# Reshaping a minibinder against a bacterial DUF503 protein

The target was a bacterial DUF503 domain-containing protein, and the binder was an 84-residue minibinder.

Target: MVVASQTWELSLHGCASLKQKRSVIRSLRDRLRSKFNVSVAETGLQDVHARALLTIAVVSSDGRLVQSVLDKADRLVEEHGVATIVRVDREVY

Starting design: EDDEDDEDDEIDAELTAAMEVLDSEAALLVPDLFQQIKREAGGNKEERKQLAKQLFKFVKSLIEKDREAERERAARRKKKKKKK

The two are predicted to dock like this:
């Protein structure tokens, strides 16, 4: 049984306000939660409209399934189109 | 050896303090992960404790990432000084 996470630092080109950022982040969060059995939240830079830290976390007994979920989640975020991935951190605890 | 309170109290206190540093949205990860942990570990108290320690490490990592991002942002912002 393992807890694992992936944190994206996102550049939110086109967001001029925290309200616009909240809309983008909620959309990403809802999609990630809908597609995967993960916990999702914005975890940093909440005061910054052009940047975000978005994190997913998962508990699983299968480490290869975890890696597959994290890979697919990364692709979903990339394909969402409004945010550019500046950095990605994947951790297993 | 069922005395989990001493170690859990220390972890819970640090986790609670970490959650107060986190924004309210970030703090939502904790109850969500606790629910996942309950599903995966069921009533197994020993496994829940191990997963809770991993959860604390995760939350601590989140705080450090946020602080790194804020420091990097501040460094970029020093050529744009802004007050209200």

The binder laid helices 2 and 3 across a site made mostly of strands. Helix 2 ran along target residues 39–43 and reached V59, while helix 3 stretched from target M1 past T55 and Y93 to the loop holding L45.

All structures and binding changes here were computed, not measured. Each variant was made from the parent, the best design at that point, and every swap is in the binder.

## 1. A26S and E70L

Binder A26 rested on target T43, and E70 grazed target L45. Upon these swaps, the complex was predicted to form about as readily, and the parent stayed. Serine added a hydrogen bond to the target's E42 backbone and leucine settled against its L45, with no evident net benefit.

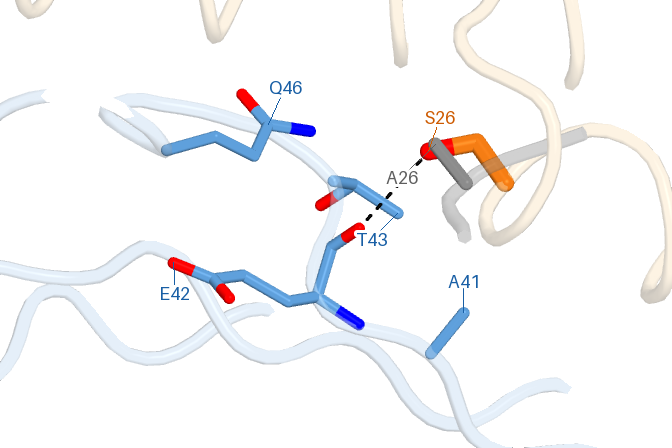
A26S beside target E42 and T43, with the old side chain gray, the new one orange and target residues blue. Each close-up shows one of several predicted models, with close polar atoms joined by dashes; the description keeps to bonds found in a majority of the models.

## 2. Q36K and E40V

In helix 2, Q36 hydrogen-bonded to target S39 and the backbone of A57 and V59, while E40 lay against target M1 and V59. With both swaps, the parent was outperformed as a predicted binder, and the variant replaced it. Lysine hydrogen-bonded to target N37 and lay along V38, S39 and V59. Valine kept the glutamate's partners, plausibly suiting those greasy side chains better than a charge had.

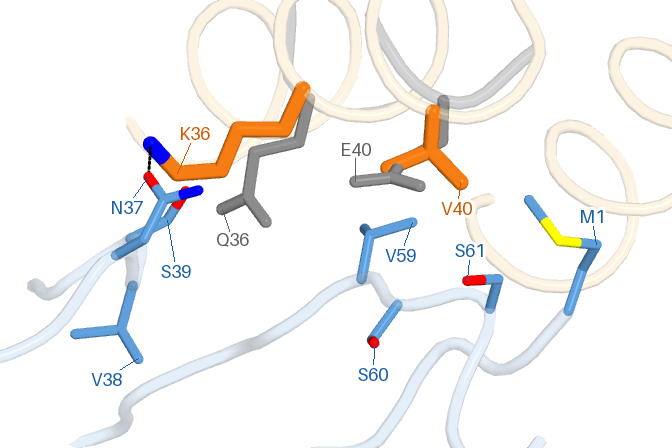
Q36K and E40V near target M1, N37, S39 and V59.

## 3. A26E and D66E

Binder A26 sat on target T43, and D66 skimmed target residues 43–46. Predicted binding strength was lower than for the parent, which was kept. Binder E26 still met target T43, but E66 found no lasting partner, and helix 3 lost contacts with target T55 and L45. An added acid near target E42 may have been unwelcome.

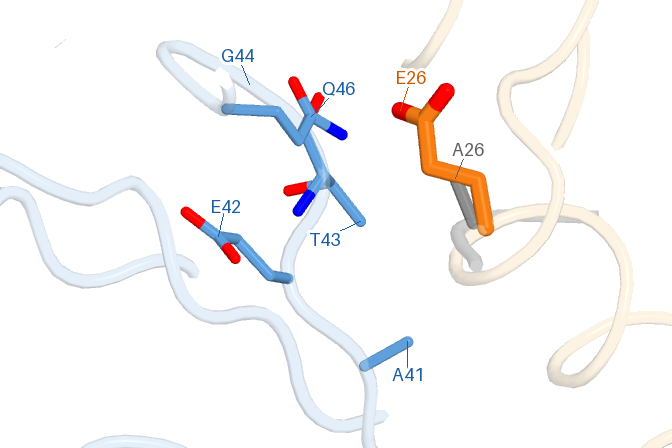
A26E beside target E42, T43 and Q46.

## 4. E1S, L29M and Q50K

Binder L29 lay on target S39, V40 and A41, while E1 and Q50 had no stable partners. In the model, the swaps appeared to boost binding, and all were carried forward. Methionine also reached target T55 and I56, suggesting that its long, flexible chain fitted across the strands. The other swaps made no lasting contact, though they left the binder less negative.

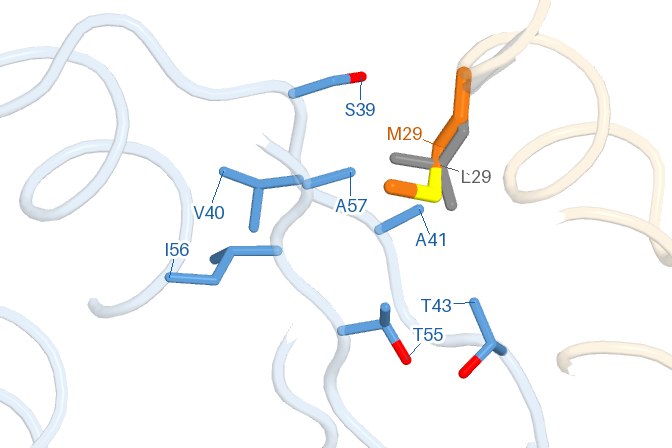
L29M among target S39, A41, T55 and I56.

## 5. E25P, M29S and S61I

Binder E25 formed a salt bridge with target R29, M29 spanned the central strands, and S61 hydrogen-bonded to target E91. For predicted binding, the swaps were very harmful, and the parent stood. No reliable pose emerged. Proline may have distorted helix 2, and serine was probably too small to replace methionine.

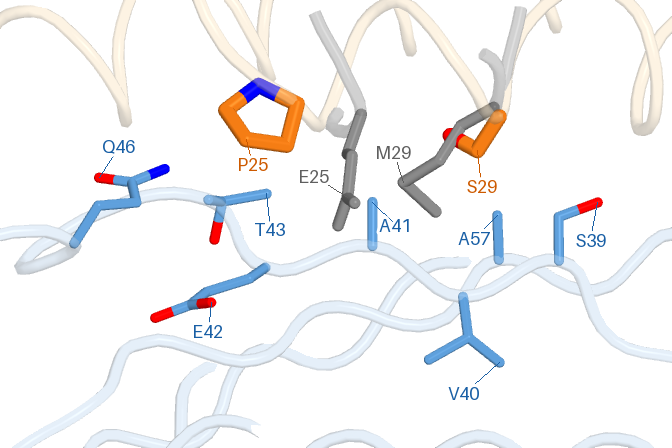
M29S and E25P near target S39, A41 and E42.

## 6. D23S, L51E and K65R

Binder D23 touched target Q46, L51 lay against target M1, V2 and V59, and K65 formed a salt bridge with target E91. The variant's computed affinity was far below the parent's, so it was dropped. The model could not place it with confidence. Putting a charge into the hydrophobic patch around binder position 51 was one plausible cause.

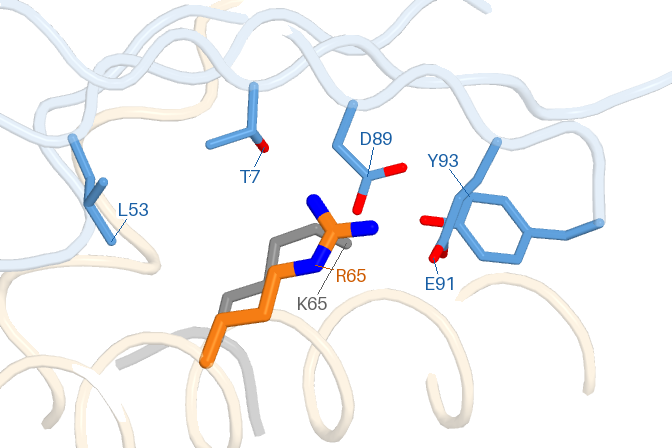
K65R near target T7, D89 and E91, with the variant laid onto the parent's pose.

## 7. A26M and L62H

Binder A26 and L62 both touched target T43, and L62 also met T55. Upon these swaps, the modelled complex formed far less readily, and the parent remained. Methionine held on to target T43, but histidine kept only T55, and helix 3 lost contacts with target T7 and Y93. Bulkier residues may have crowded this spot.

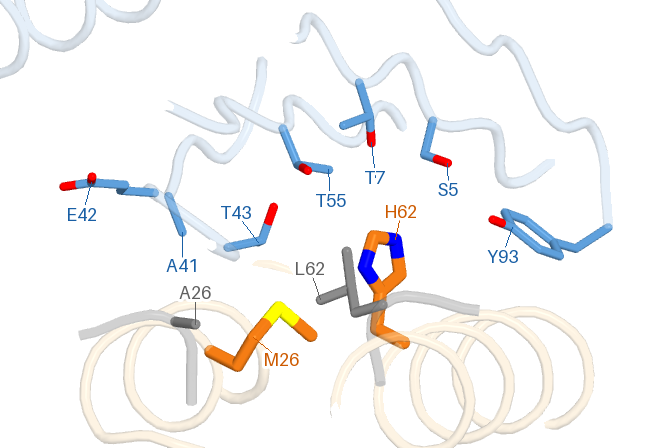
L62H and A26M around target T43 and T55.

## 8. A41Q and L55Q

Binder A41 only brushed target M1, as L55 did target V3. With these swaps, the parent was predicted to be much the better binder, and it stayed. The variant had no dependable pose. Such faint contacts did not explain the loss, but the old residues may have supported the binder's own fold.

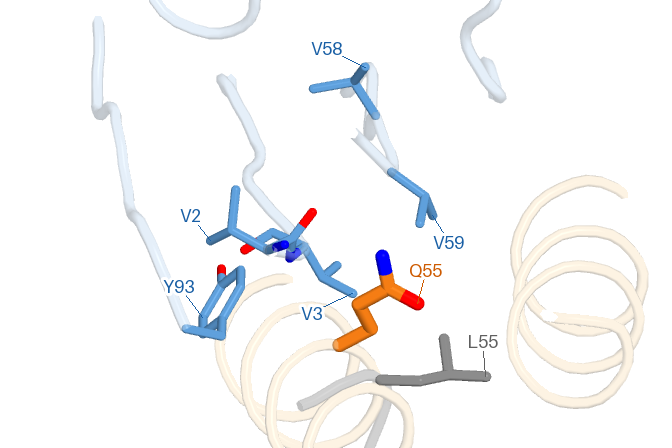
L55Q near target V3 and V59, with the variant laid onto the parent's pose.

## 9. Q54H and K65R

Binder Q54 touched target V3 and Y93 and hydrogen-bonded to the V3 backbone, while K65 met target T7, D89 and E91. Binding strength was predicted to be lower than for the parent, so neither swap was kept. Histidine moved the hydrogen bond to the target's Y93 backbone, and arginine retained only target T7. Binder S61 also let go of target E91, so weaker polar pairing there may have contributed.

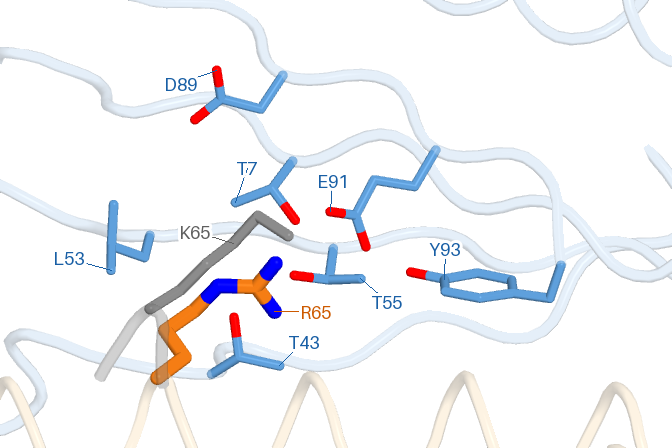
K65R near target T7, D89 and E91.

## 10. M29I, Q54T and F58Y

Binder M29 spanned the central strands, Q54 met target V3 and Y93, and F58 covered target S5, T55, A57 and Y93. In the model, the swaps appeared to compromise binding severely, and the parent was retained. Isoleucine lost target V40 and I56, threonine lost V3, and tyrosine lost T55 and A57. Shorter branched chains and an added hydroxyl probably fitted the sheet less closely.

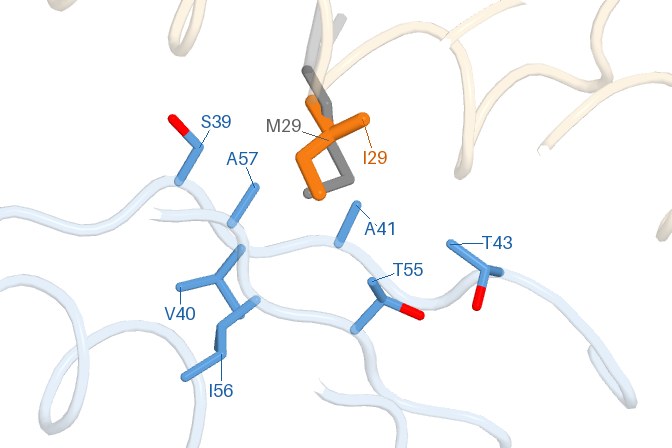
M29I over target S39, V40, A41 and I56.

## 11. A41P and F58E

Binder A41 grazed target M1, while the F58 ring sat at the middle of the interface. For predicted binding, this pair was very damaging, and it was discarded. No trustworthy pose was found. Glutamate would put a charge where the ring had covered uncharged residues, and proline could disrupt helix 2.

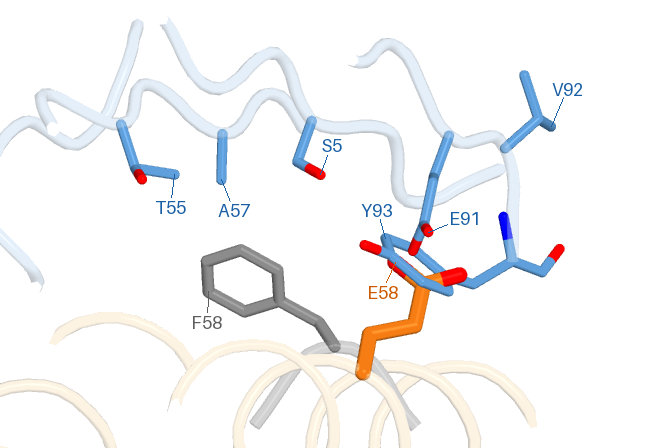
F58E near target S5, T55, A57 and Y93, with the variant laid onto the parent's pose.

## 12. L51T, A69N and E70D

Binder L51 touched target M1, V2 and V59, A69 rested on target L45, and E70 skimmed that leucine. The variant's expected affinity was lower, leaving the parent in place. Asparagine kept target L45, aspartate had no firm partner, and threonine reached only target M1. Thinner hydrophobic cover at position 51 was a likely cost.

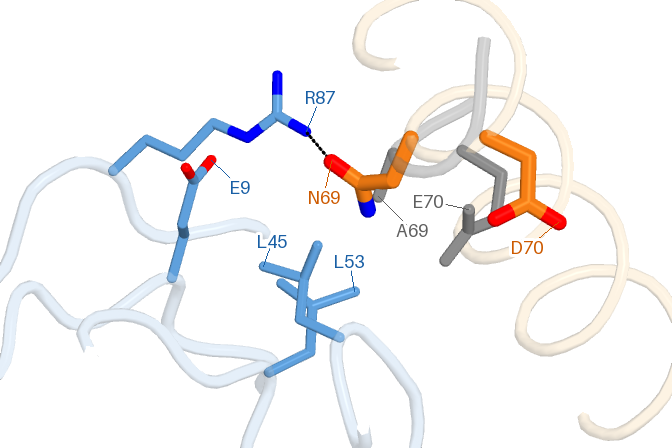
A69N and E70D near target L45 and L53.

## 13. I37L, F58Y and A69V

Binder I37 leaned on target V59, F58 on the central strands, and A69 on target L45. Upon these swaps, the complex was predicted to form far less readily, and the parent stayed. The pose was too uncertain to read. F58Y had now appeared in two steep declines, which cast suspicion on the hydroxyl without isolating it.

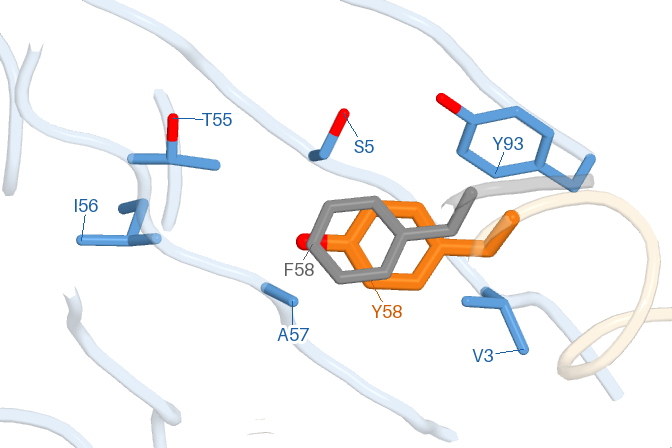
F58Y among target S5, T55, A57 and Y93.

## 14. V40A, L62G and R73K

Binder V40 met target M1, V59 and S60, L62 met target T43 and T55, and R73 met target V48. With these swaps, the parent remained by far the better predicted binder and was kept. Alanine retained only target M1, while glycine and lysine had no lasting contacts. Trimming these side chains probably left gaps, and glycine may have loosened helix 3.

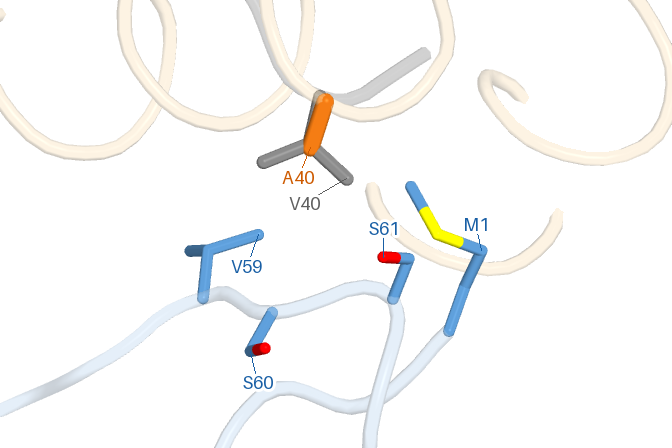
V40A beside target M1, V59 and S60.

## 15. L33T and A69E

Binder L33 lay on target S39 and A57, and A69 on target L45. Modelled binding strength was lower than for the parent, which stood. Threonine hydrogen-bonded to target S39 but gave up A57. Glutamate bonded to the target's L45 backbone but came close to its D47. The new hydrogen bonds apparently could not offset lost hydrophobic contact, charge repulsion or both.

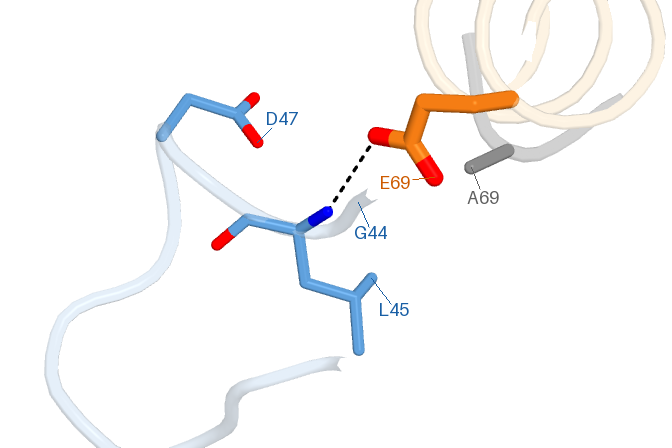
A69E near target G44, L45 and D47, with the old binder laid onto the new pose.

## 16. F56I and S61K

Binder F56 had no regular contact with the target, while S61 hydrogen-bonded to target E91 and touched Y93. In the model, the swaps appeared to improve binding, and this variant became the parent. Isoleucine stayed off the target. Lysine lay against target E91, while binder K65 traded its bridge to that residue for a hydrogen bond to target T7. Binder R73 gained a salt bridge with target D47. Extra positive charge beside the acidic strand may have helped.

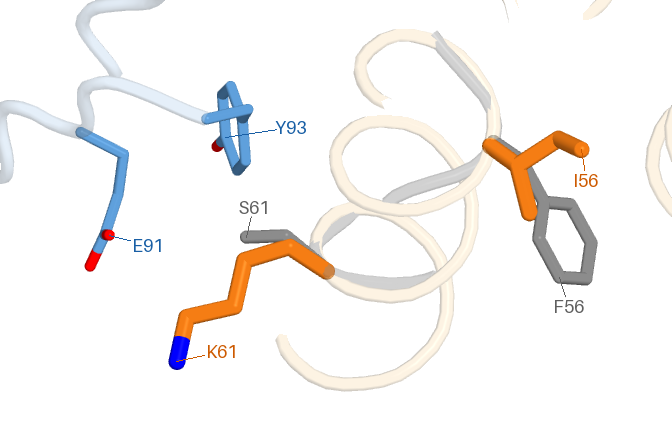
S61K and F56I, with target E91 and Y93.

## 17. K57W and K65S

Binder K57 rested on target Y93, and K65 hydrogen-bonded to target T7. For predicted binding, the swaps were inconsequential, so the parent was kept. Tryptophan stayed on target Y93, and serine only grazed target L53. Binder K61 now formed salt bridges with target D89 and E91, perhaps making a positive charge at 65 dispensable.

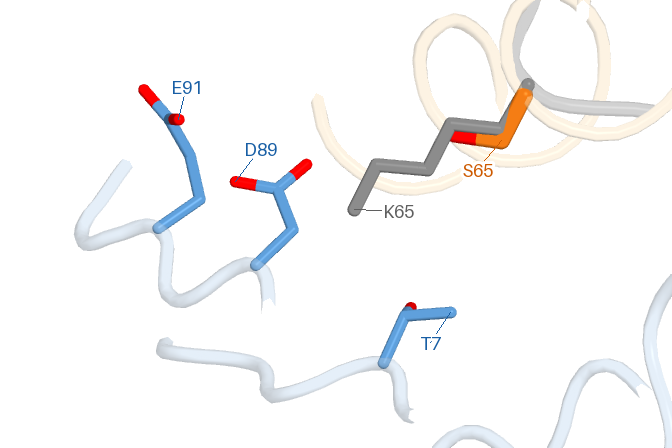
K65S near target T7, D89 and E91.

## 18. E47R, Q54M and K65Q

Binder E47 touched target M1, Q54 met target V3 and Y93, and K65 bonded to target T7. The variant's predicted affinity was higher than the parent's, and all three swaps were adopted. Arginine stayed on target M1, and methionine added target V2 to the V3 and Y93 contacts. Glutamine hydrogen-bonded to target T7 and D89, while binder K61 bridged to target D89 and E91. Broader hydrophobic contact and better polar pairing could both have contributed.

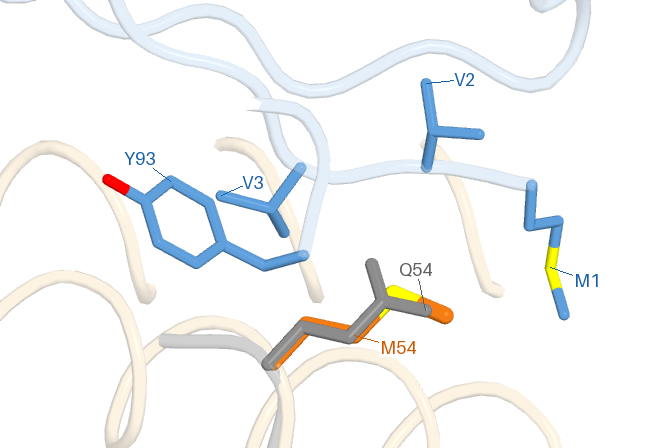
Q54M among target M1, V2, V3 and Y93.

## The resulting design

Variant 18 was the best overall, with a confidently modelled interface and predicted binding far better than at the start. It carried E1S, L29M, Q36K, E40V, E47R, Q50K, Q54M, F56I, S61K and K65Q.

Final design: SDDEDDEDDEIDAELTAAMEVLDSEAALMVPDLFQKIKRVAGGNKERRKKLAKMLIKFVKKLIEQDREAERERAARRKKKKKKK

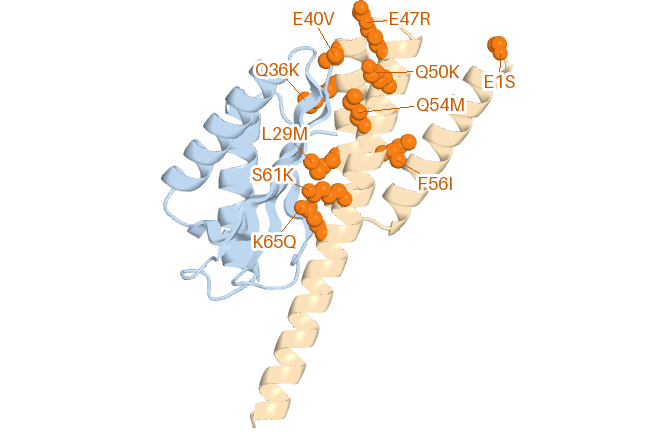
The final complex, with the target pale blue, the binder pale orange and side chains that differ from the start as orange spheres.

## What this target wants

Because swaps always came in groups, preferences at single positions remained inferences. The predictions favored a hydrophobic center, with binder M29, L33, F58 and L62 covering target S39–A41, T43, T55 and A57. They also favored nonpolar side chains, binder I37, V40, L51 and M54, over the patch formed by target M1–V3 and V59.

Around the rim, they favored long polar side chains: binder K36 bonding to target N37, K61 pairing with target D89 and E91, and a neutral Q65 reaching target T7 and D89. Binder E25 and R73 supplied opposite charges for target R29 and D47.

The predictions argued against shrinking the hydrophobic residues or making them polar, even by a hydroxyl on F58. Also disfavored were prolines or glycine in the helices, bulk at binder position 26, arginine at 65, and acids near target E42 or D47. Binder A41 and L55 seemed best left alone, despite their slight contact with the target.